Q: The target is transcription elongation factor 1 homolog: MGKRKKATKPAPKAKAPKLDTCFDCILCEHEQCVDAVLLRSQKVGSVECRVCHVRHEMTITALDEPIDVYSNWVDEMVKVNGGEE

The starting nanobody, numbered sequentially like the target, is: QVQLQESGGGLVQAGGSLRLSCAASGRSISNLPTGWFRQAPGKEREFVATILGSDGDTYYTDSVKGRFTISRDNAKNTVYLQMNSLKPDDTAVYYCAALVQVLDSYGEPVLQWYWGQGTQVTVSS

Predicted complex (target, then binder):
């Protein structure tokens, strides 16, 4: 088995299964309007709604995917709404 | 559970101003996303503005940005929508809404908008 070879740009045909990068907005209730963007070299992930422009950012690790940033936003909103009074 | 009561709607001429109020009872809204949606005749309800919980960040749909201002008075448990430079296209029923945590049928926490009854805003040319 050949060993380590240099990293190369991803091949389109070998990319991972379909992972959503666009989601529904929980603030404006528009469907498929929240785009997740991961700037991995900067270790920052964000979601932003195209309709209401709400934006959430988080520090990401190499294991994070677009859905993880979206889920973090939803979890933060749930904690605030149902958190300790 | 939260109860929401809108007021302040009415008839106004284009270019005019109007302030809507949404008094909440049953629960504090100081840490809830709250906002305004509107529905014009024959159209789907659309997002207008929201103010987030503890940090108070605000968001607006593009067509009202710069003209409408959402604000909150936590002491009065009330959210406001100041509407300036009104246009006939702003004519709609305006609904106050609060995003609350509820449990789904499996007992998991989810967020759901809870709505007021609405107040009519009519902008004449």
């Amino acid at each position: 088995m050949g060993k380590r070879k240099k990293a190369t740009k991803p091949a389109p045909k070998a990319k991972a299964p379909k992972l959503d990068t666009c989601f529904d907005c929980i603030l404006c209730e528009h469907e498929q309007c929240v785009d997740a963007v991961l700037l991995r070299s900067q270790k920052v992930g964000s979601v932003e709604c195209r309709v209401c422009h709400v934006r959430h950012e988080m520090t990401i690790t190499a294991l994070d995917e677009p859905i993880d940033v979206y889920s973090n936003w939803v979890d933060e909103m749930v904690k605030v709404n149902g958190g300790e009074e | 559970q939260v109860q929401l009561q809108e007021s302040g709607g009415g008839l106004v001429q284009a270019g005019g101003s109007l302030r809507l109020s949404c008094a909440a009872s049953g629960r504090s809204i100081s840490n809830l996303p709250t906002g305004w949606f509107r529905q014009a005749p024959g159209k789907e309800r659309e997002f207008v503005a929201t103010i987030l919980g503890s940090d108070g960040d605000t968001y607006y749909t593009d067509s009202v940005k710069g003209r409408f201002t959402i604000s909150r008075d936590n002491a009065k448990n009330t959210v406001y929508l100041q509407m300036n430079s009104l246009k006939p296209d702003d004519t709609a029923v305006y609904y106050c809404a609060a995003l609350v945590q509820v449990l789904d049928s499996y007992g998991e926490p989810v967020l759901q908008w809870y709505w007021g009854q609405g107040t009519q805003v009519t902008v004449s040319s």

A: All structures and outcomes here are computed, and none is confirmed by experiment.

Q: The binder's Pro33, in CDR1, rests against target Met77. Does P33S raise, lower or preserve predicted binding?

A: Raises it, making this design the incumbent. Ser33 hydrogen-bonds to target Asn81 through both backbone and side chain, plausibly because serine offers an NH and a hydroxyl that proline lacks. Binder Gln101 also gains a hydrogen bond to target Val78's backbone.

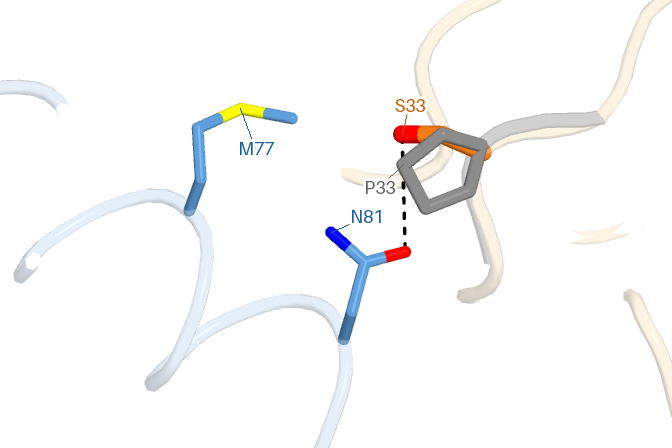
P33S near target Met77 and Asn81, with the old side chain gray, the new orange and target residues blue. Dashes in these pictures mark polar contacts in a single prediction; the description keeps to bonds found in a majority of the models.

Q: Leu99 in CDR3 grazes target Ile26, Leu27, Met77 and Asn81. Is L99M a predicted upgrade or downgrade?

A: A sideways move, so Leu99 stays. Methionine settles against Leu27 and Asn81, but binder Leu111 loses touch with Asn81, perhaps cancelling the gain.

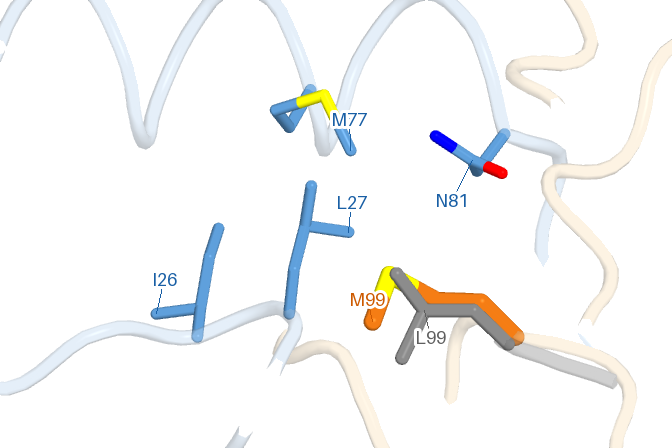
L99M near target Ile26, Leu27, Met77 and Asn81.

Q: Tyr59 in CDR2 lies against target strand residues His53 and Val54. Weaker or stronger with Y59W?

A: Weaker, as modelled. The larger ring finds only the same partners, while binder Gln101 loses its bond to Val78. The extra bulk may shift the pose.

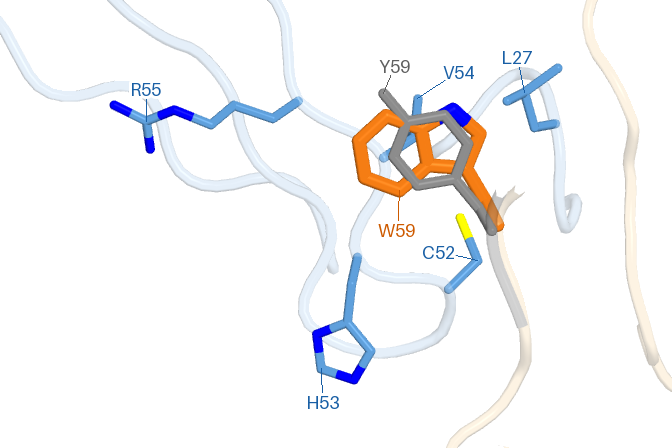
Y59W beside target His53 and Val54.

Q: Ser33 hydrogen-bonds to target Asn81. Which way does predicted affinity move with S33R?

A: Sharply downward. No reliable pose emerges, so contacts cannot be read, but a long, charged side chain probably does not fit here.

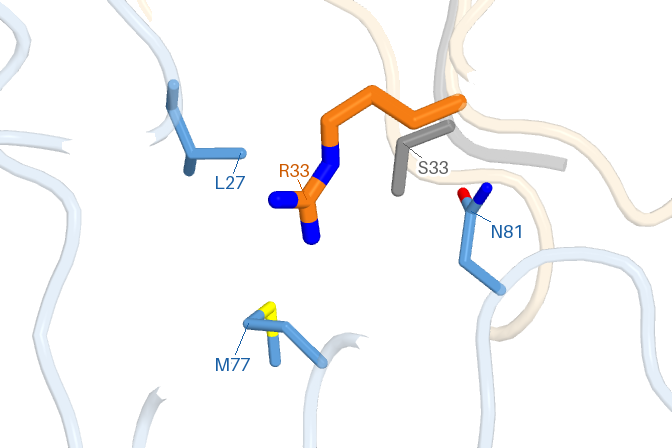
S33R with target Leu27, Met77 and Asn81.

Q: Is S33N, replacing that same serine, likely to strengthen binding?

A: No, it probably weakens it. Asparagine keeps the bonds to Asn81, but binder Gln101 loses its hold on target Val78 and Gly82, and Pro109 leaves Val78. Even modest extra size seems to displace CDR3 from the helix.

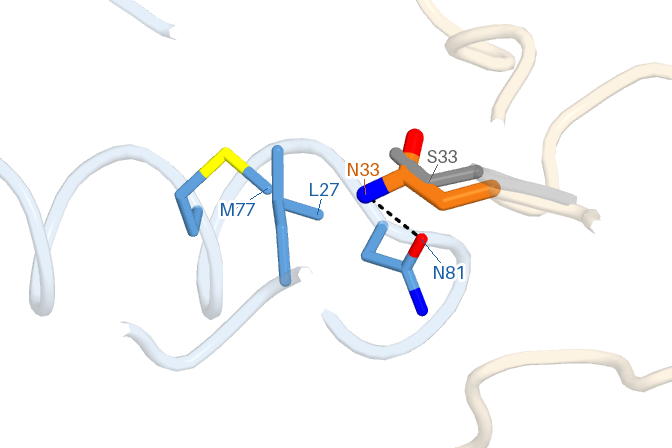
S33N near target Leu27, Met77 and Asn81.

Q: Tyr106 in CDR3 has no lasting target contact. Is Y106D predicted to be better, worse or a tie?

A: A tie, leaving the incumbent in place. Aspartate finds no steady partner either, which likely explains the indifference.

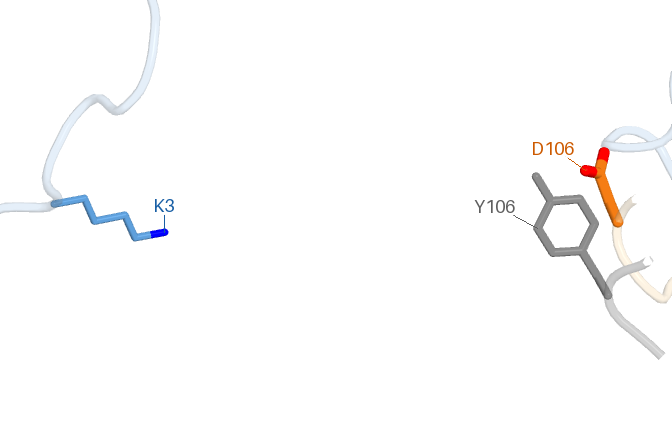
Y106D with target Lys3.

Q: Ser30 in CDR1 has no regular partner, and Leu99 only brushes the target. Does S30N/L99I raise, lower or preserve predicted binding?

A: Lowers it. Asn30 stays unengaged, and Ile99 skims Ile26 and Asn81. Binder Leu111 loses Asn81 and Trp113 loses its bond to Leu27's backbone, although polar contacts form elsewhere, notably with target Glu29. Neither mutation can be blamed individually.

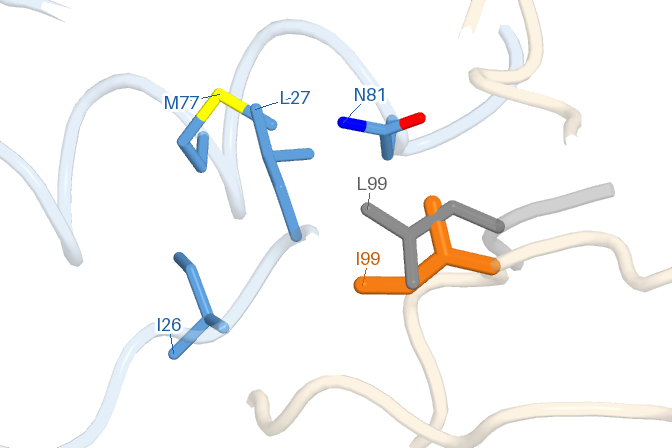
The L99I mutation of S30N/L99I near target Ile26, Leu27, Met77 and Asn81.

Q: Trp113 in CDR3 leans on target loop residues Leu27 and Glu29 and hydrogen-bonds to Leu27's backbone. Upgrade or downgrade with W113F?

A: A predicted upgrade, and the new incumbent. Phenylalanine gives up the hydrogen bond but still touches both residues, while binder Gln101 gains a backbone-to-backbone bond with Asn81. A smaller ring may let CDR3 seat more comfortably.

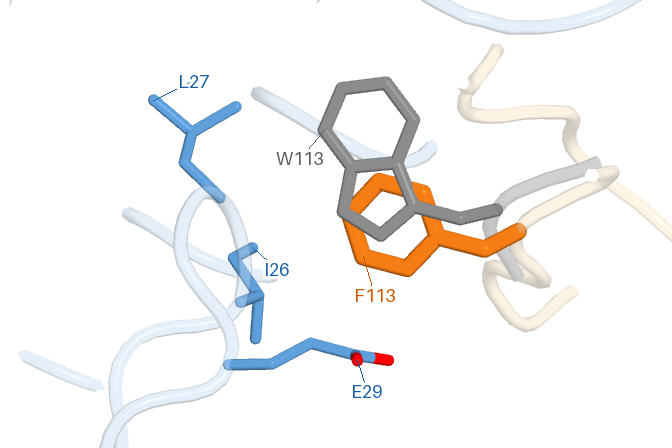
W113F beside target Ile26, Leu27 and Glu29.

Q: Phe113 now sits against Leu27 and Glu29. Weaker or stronger with F113K?

A: Neither, by prediction, so Phe113 stays. Lysine forms a salt bridge with Glu29 and bonds to Leu27's backbone, apparently just offsetting the lost ring contact with Leu27.

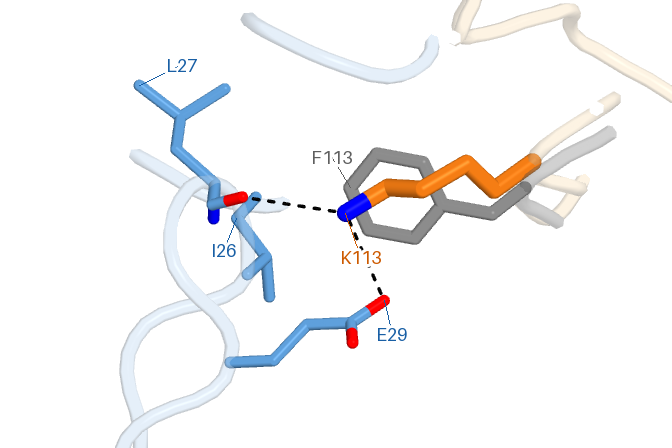
F113K beside target Ile26, Leu27 and Glu29.

Q: The binder's Arg27 in CDR1 touches target Glu84, and its Leu52 in CDR2 touches target Leu27. Where does predicted affinity go with R27H/L52H?

A: Far downward, with no dependable pose. Losing the charge near Glu84 or the leucine pairing could each matter, but their effects cannot be separated.

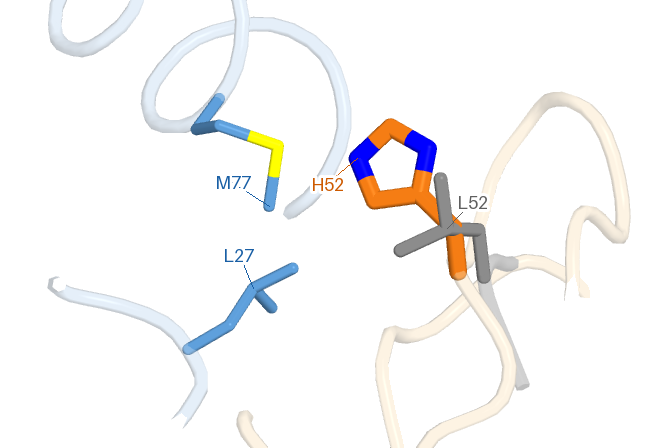
The L52H mutation of R27H/L52H, laid onto the incumbent's pose near target Leu27 and Met77.

Q: Thr50 in CDR2 makes glancing contact with target Leu27. Is T50P likely to strengthen binding?

A: No, it probably weakens it greatly. Proline presses against Leu27, and binder Phe47 and Leu52 gain contacts, but Gln101 loses its backbone bond with Asn81. The contacts hardly explain so large a drop; proline may distort the binder's strand.

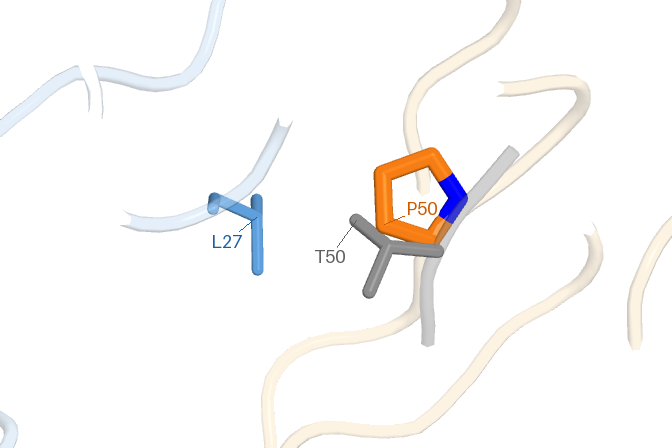
T50P beside target Leu27.

Q: Gln101 in CDR3 touches target Val78 and Gly82 and hydrogen-bonds to the backbones of Val78 and Asn81, while Phe113 meets Leu27 and Glu29. Better, worse or tie for Q101V/F113H?

A: Better in the prediction, and both mutations enter the incumbent. Val101 trades hydrogen bonds for a snug fit against Val78, Asn81 and Gly82. His113 keeps the ring contacts and adds hydrogen bonds to Glu29 and Leu27's backbone. Both look chemically suitable, but this design cannot apportion credit.

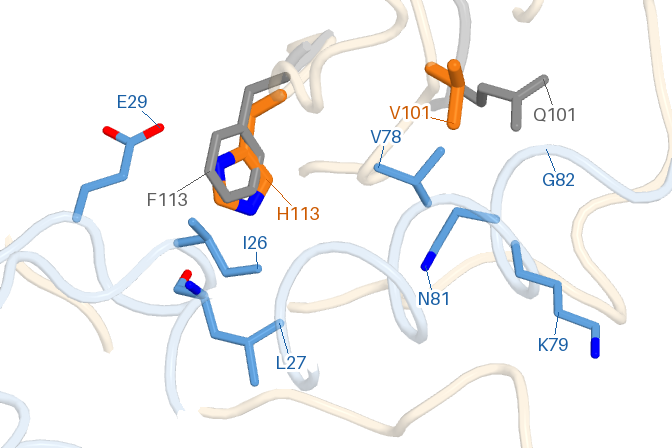
Q101V/F113H with target Ile26, Leu27, Glu29, Val78, Asn81 and Gly82.

Q: His113 both touches and hydrogen-bonds to Leu27 and Glu29. Does H113N raise, lower or preserve predicted binding?

A: Lowers it. Asparagine keeps only the hydrogen bond to Glu29, suggesting that polarity alone cannot replace the ring's surface.

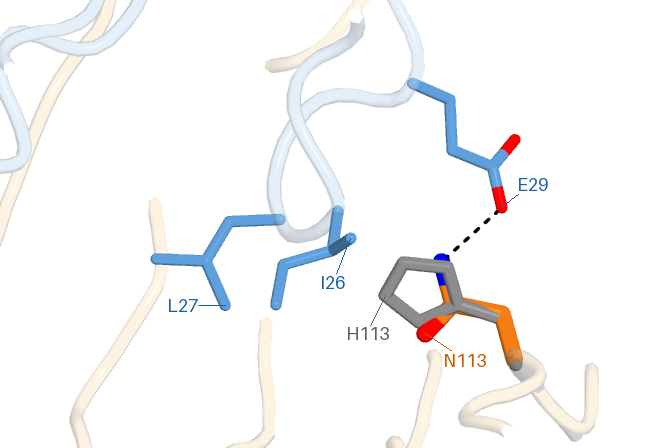
H113N beside target Ile26, Leu27 and Glu29.

Q: Thr34 in CDR1 makes no consistent target contact. Is T34V a predicted upgrade or downgrade?

A: Neither, and Thr34 remains. Valine is similar in shape and also stays out of the interface, so little change is unsurprising.

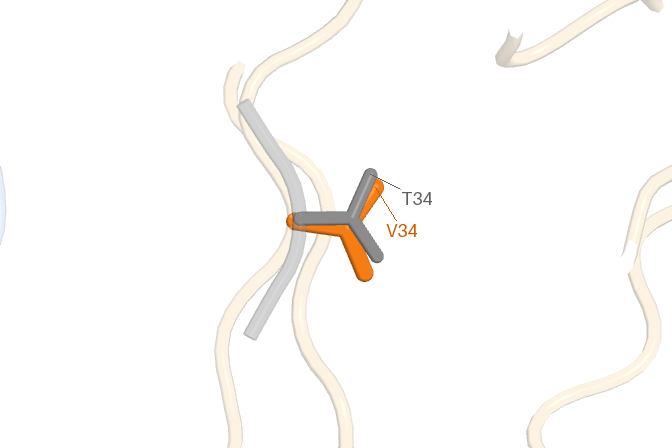
T34V, with no target residue close enough to draw.

Q: Returning to His113 and its hold on Leu27 and Glu29, is the binder weaker or stronger with H113R?

A: Weaker, as computed. Arginine makes a salt bridge with Glu29 and bonds to the backbones of Ile26 and Leu27, but no longer nestles against Leu27. As with lysine, added charge seems to bring no net gain when that contact goes.

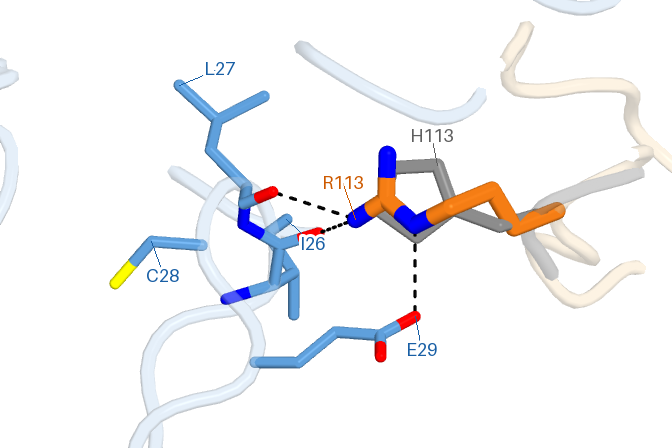
H113R beside target Ile26, Leu27, Cys28 and Glu29.

Q: Which way does predicted affinity move when H113W restores the original residue there?

A: Downward. Tryptophan keeps the ring contacts and the bond to Leu27's backbone but not the one to Glu29. Binder Phe37 also loses target Cys28, though CDR1 gains bonds to Asn81. With valine at 101 in both designs, this isolates histidine's advantage over tryptophan, probably one of size and polarity.

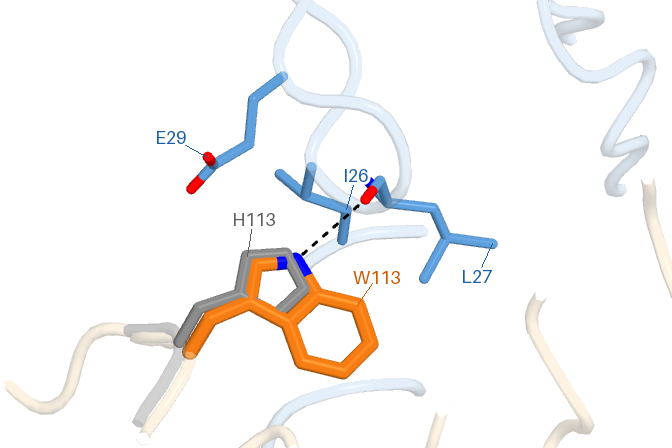
H113W beside target Ile26, Leu27 and Glu29.

Q: Asn31 in CDR1 hydrogen-bonds to target Val80's backbone and touches Glu84, while Leu52 rests on target Leu27. Better, worse or tie for N31S/L52G?

A: Far worse, by prediction. Ser31 only skims the target, Gly52 loses Leu27, and binder Ser54 slips off Val80. Both large drops involving Leu52 hint that it matters, but it never changes alone.

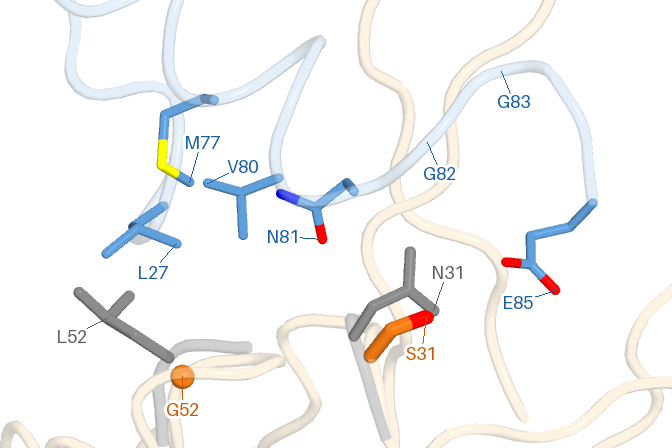
N31S/L52G with target Leu27, Met77, Val80 and Asn81.

Q: Which design is best overall?

A: The one carrying P33S/Q101V/W113H. It is predicted to bind far better than the start, with moderate confidence in the modelled interface.

Its sequence is: QVQLQESGGGLVQAGGSLRLSCAASGRSISNLSTGWFRQAPGKEREFVATILGSDGDTYYTDSVKGRFTISRDNAKNTVYLQMNSLKPDDTAVYYCAALVVVLDSYGEPVLQHYWGQGTQVTVSS

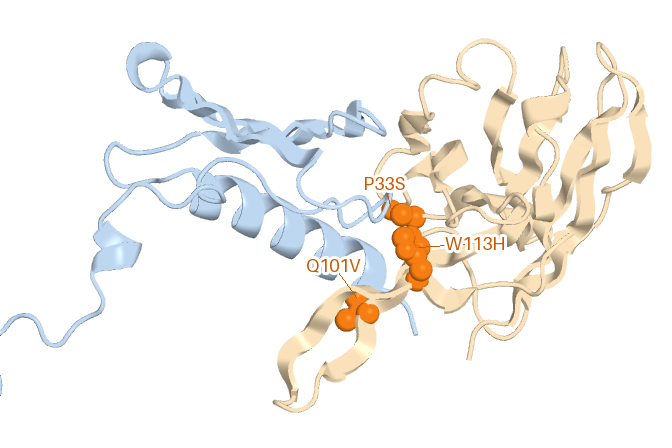
The final complex, with the target pale blue, the binder pale orange and the mutated side chains as orange spheres.

Q: What does this target want from a binder?

A: Along the target's helix from Met77 to Gly82, the predictions favor a small residue at binder position 33 whose backbone can hydrogen-bond to Asn81, with serine the best tried. Nonpolar Leu32, Val101, Pro109 and Leu111 cover that helix, and Asn31 bonds to Val80's backbone.

At the target's loop from Ile26 to Glu29, they favor a compact ring at 113, with histidine both touching Leu27 and hydrogen-bonding to Glu29. Binder Leu52 also meets Leu27, framework Phe37 and Phe47 cover Cys28, and Arg45 pairs with Glu29. On the target's strand, binder Tyr59 lies against His53 and Val54, and Asp62 bonds to His53.

The predictions disfavor larger residues at 33, tryptophan at 59, proline at 50, and replacing His113 with asparagine, arginine or tryptophan. Leu52 is safest kept, and the mutations at noncontacting positions 34 and 106 offer no expected gain.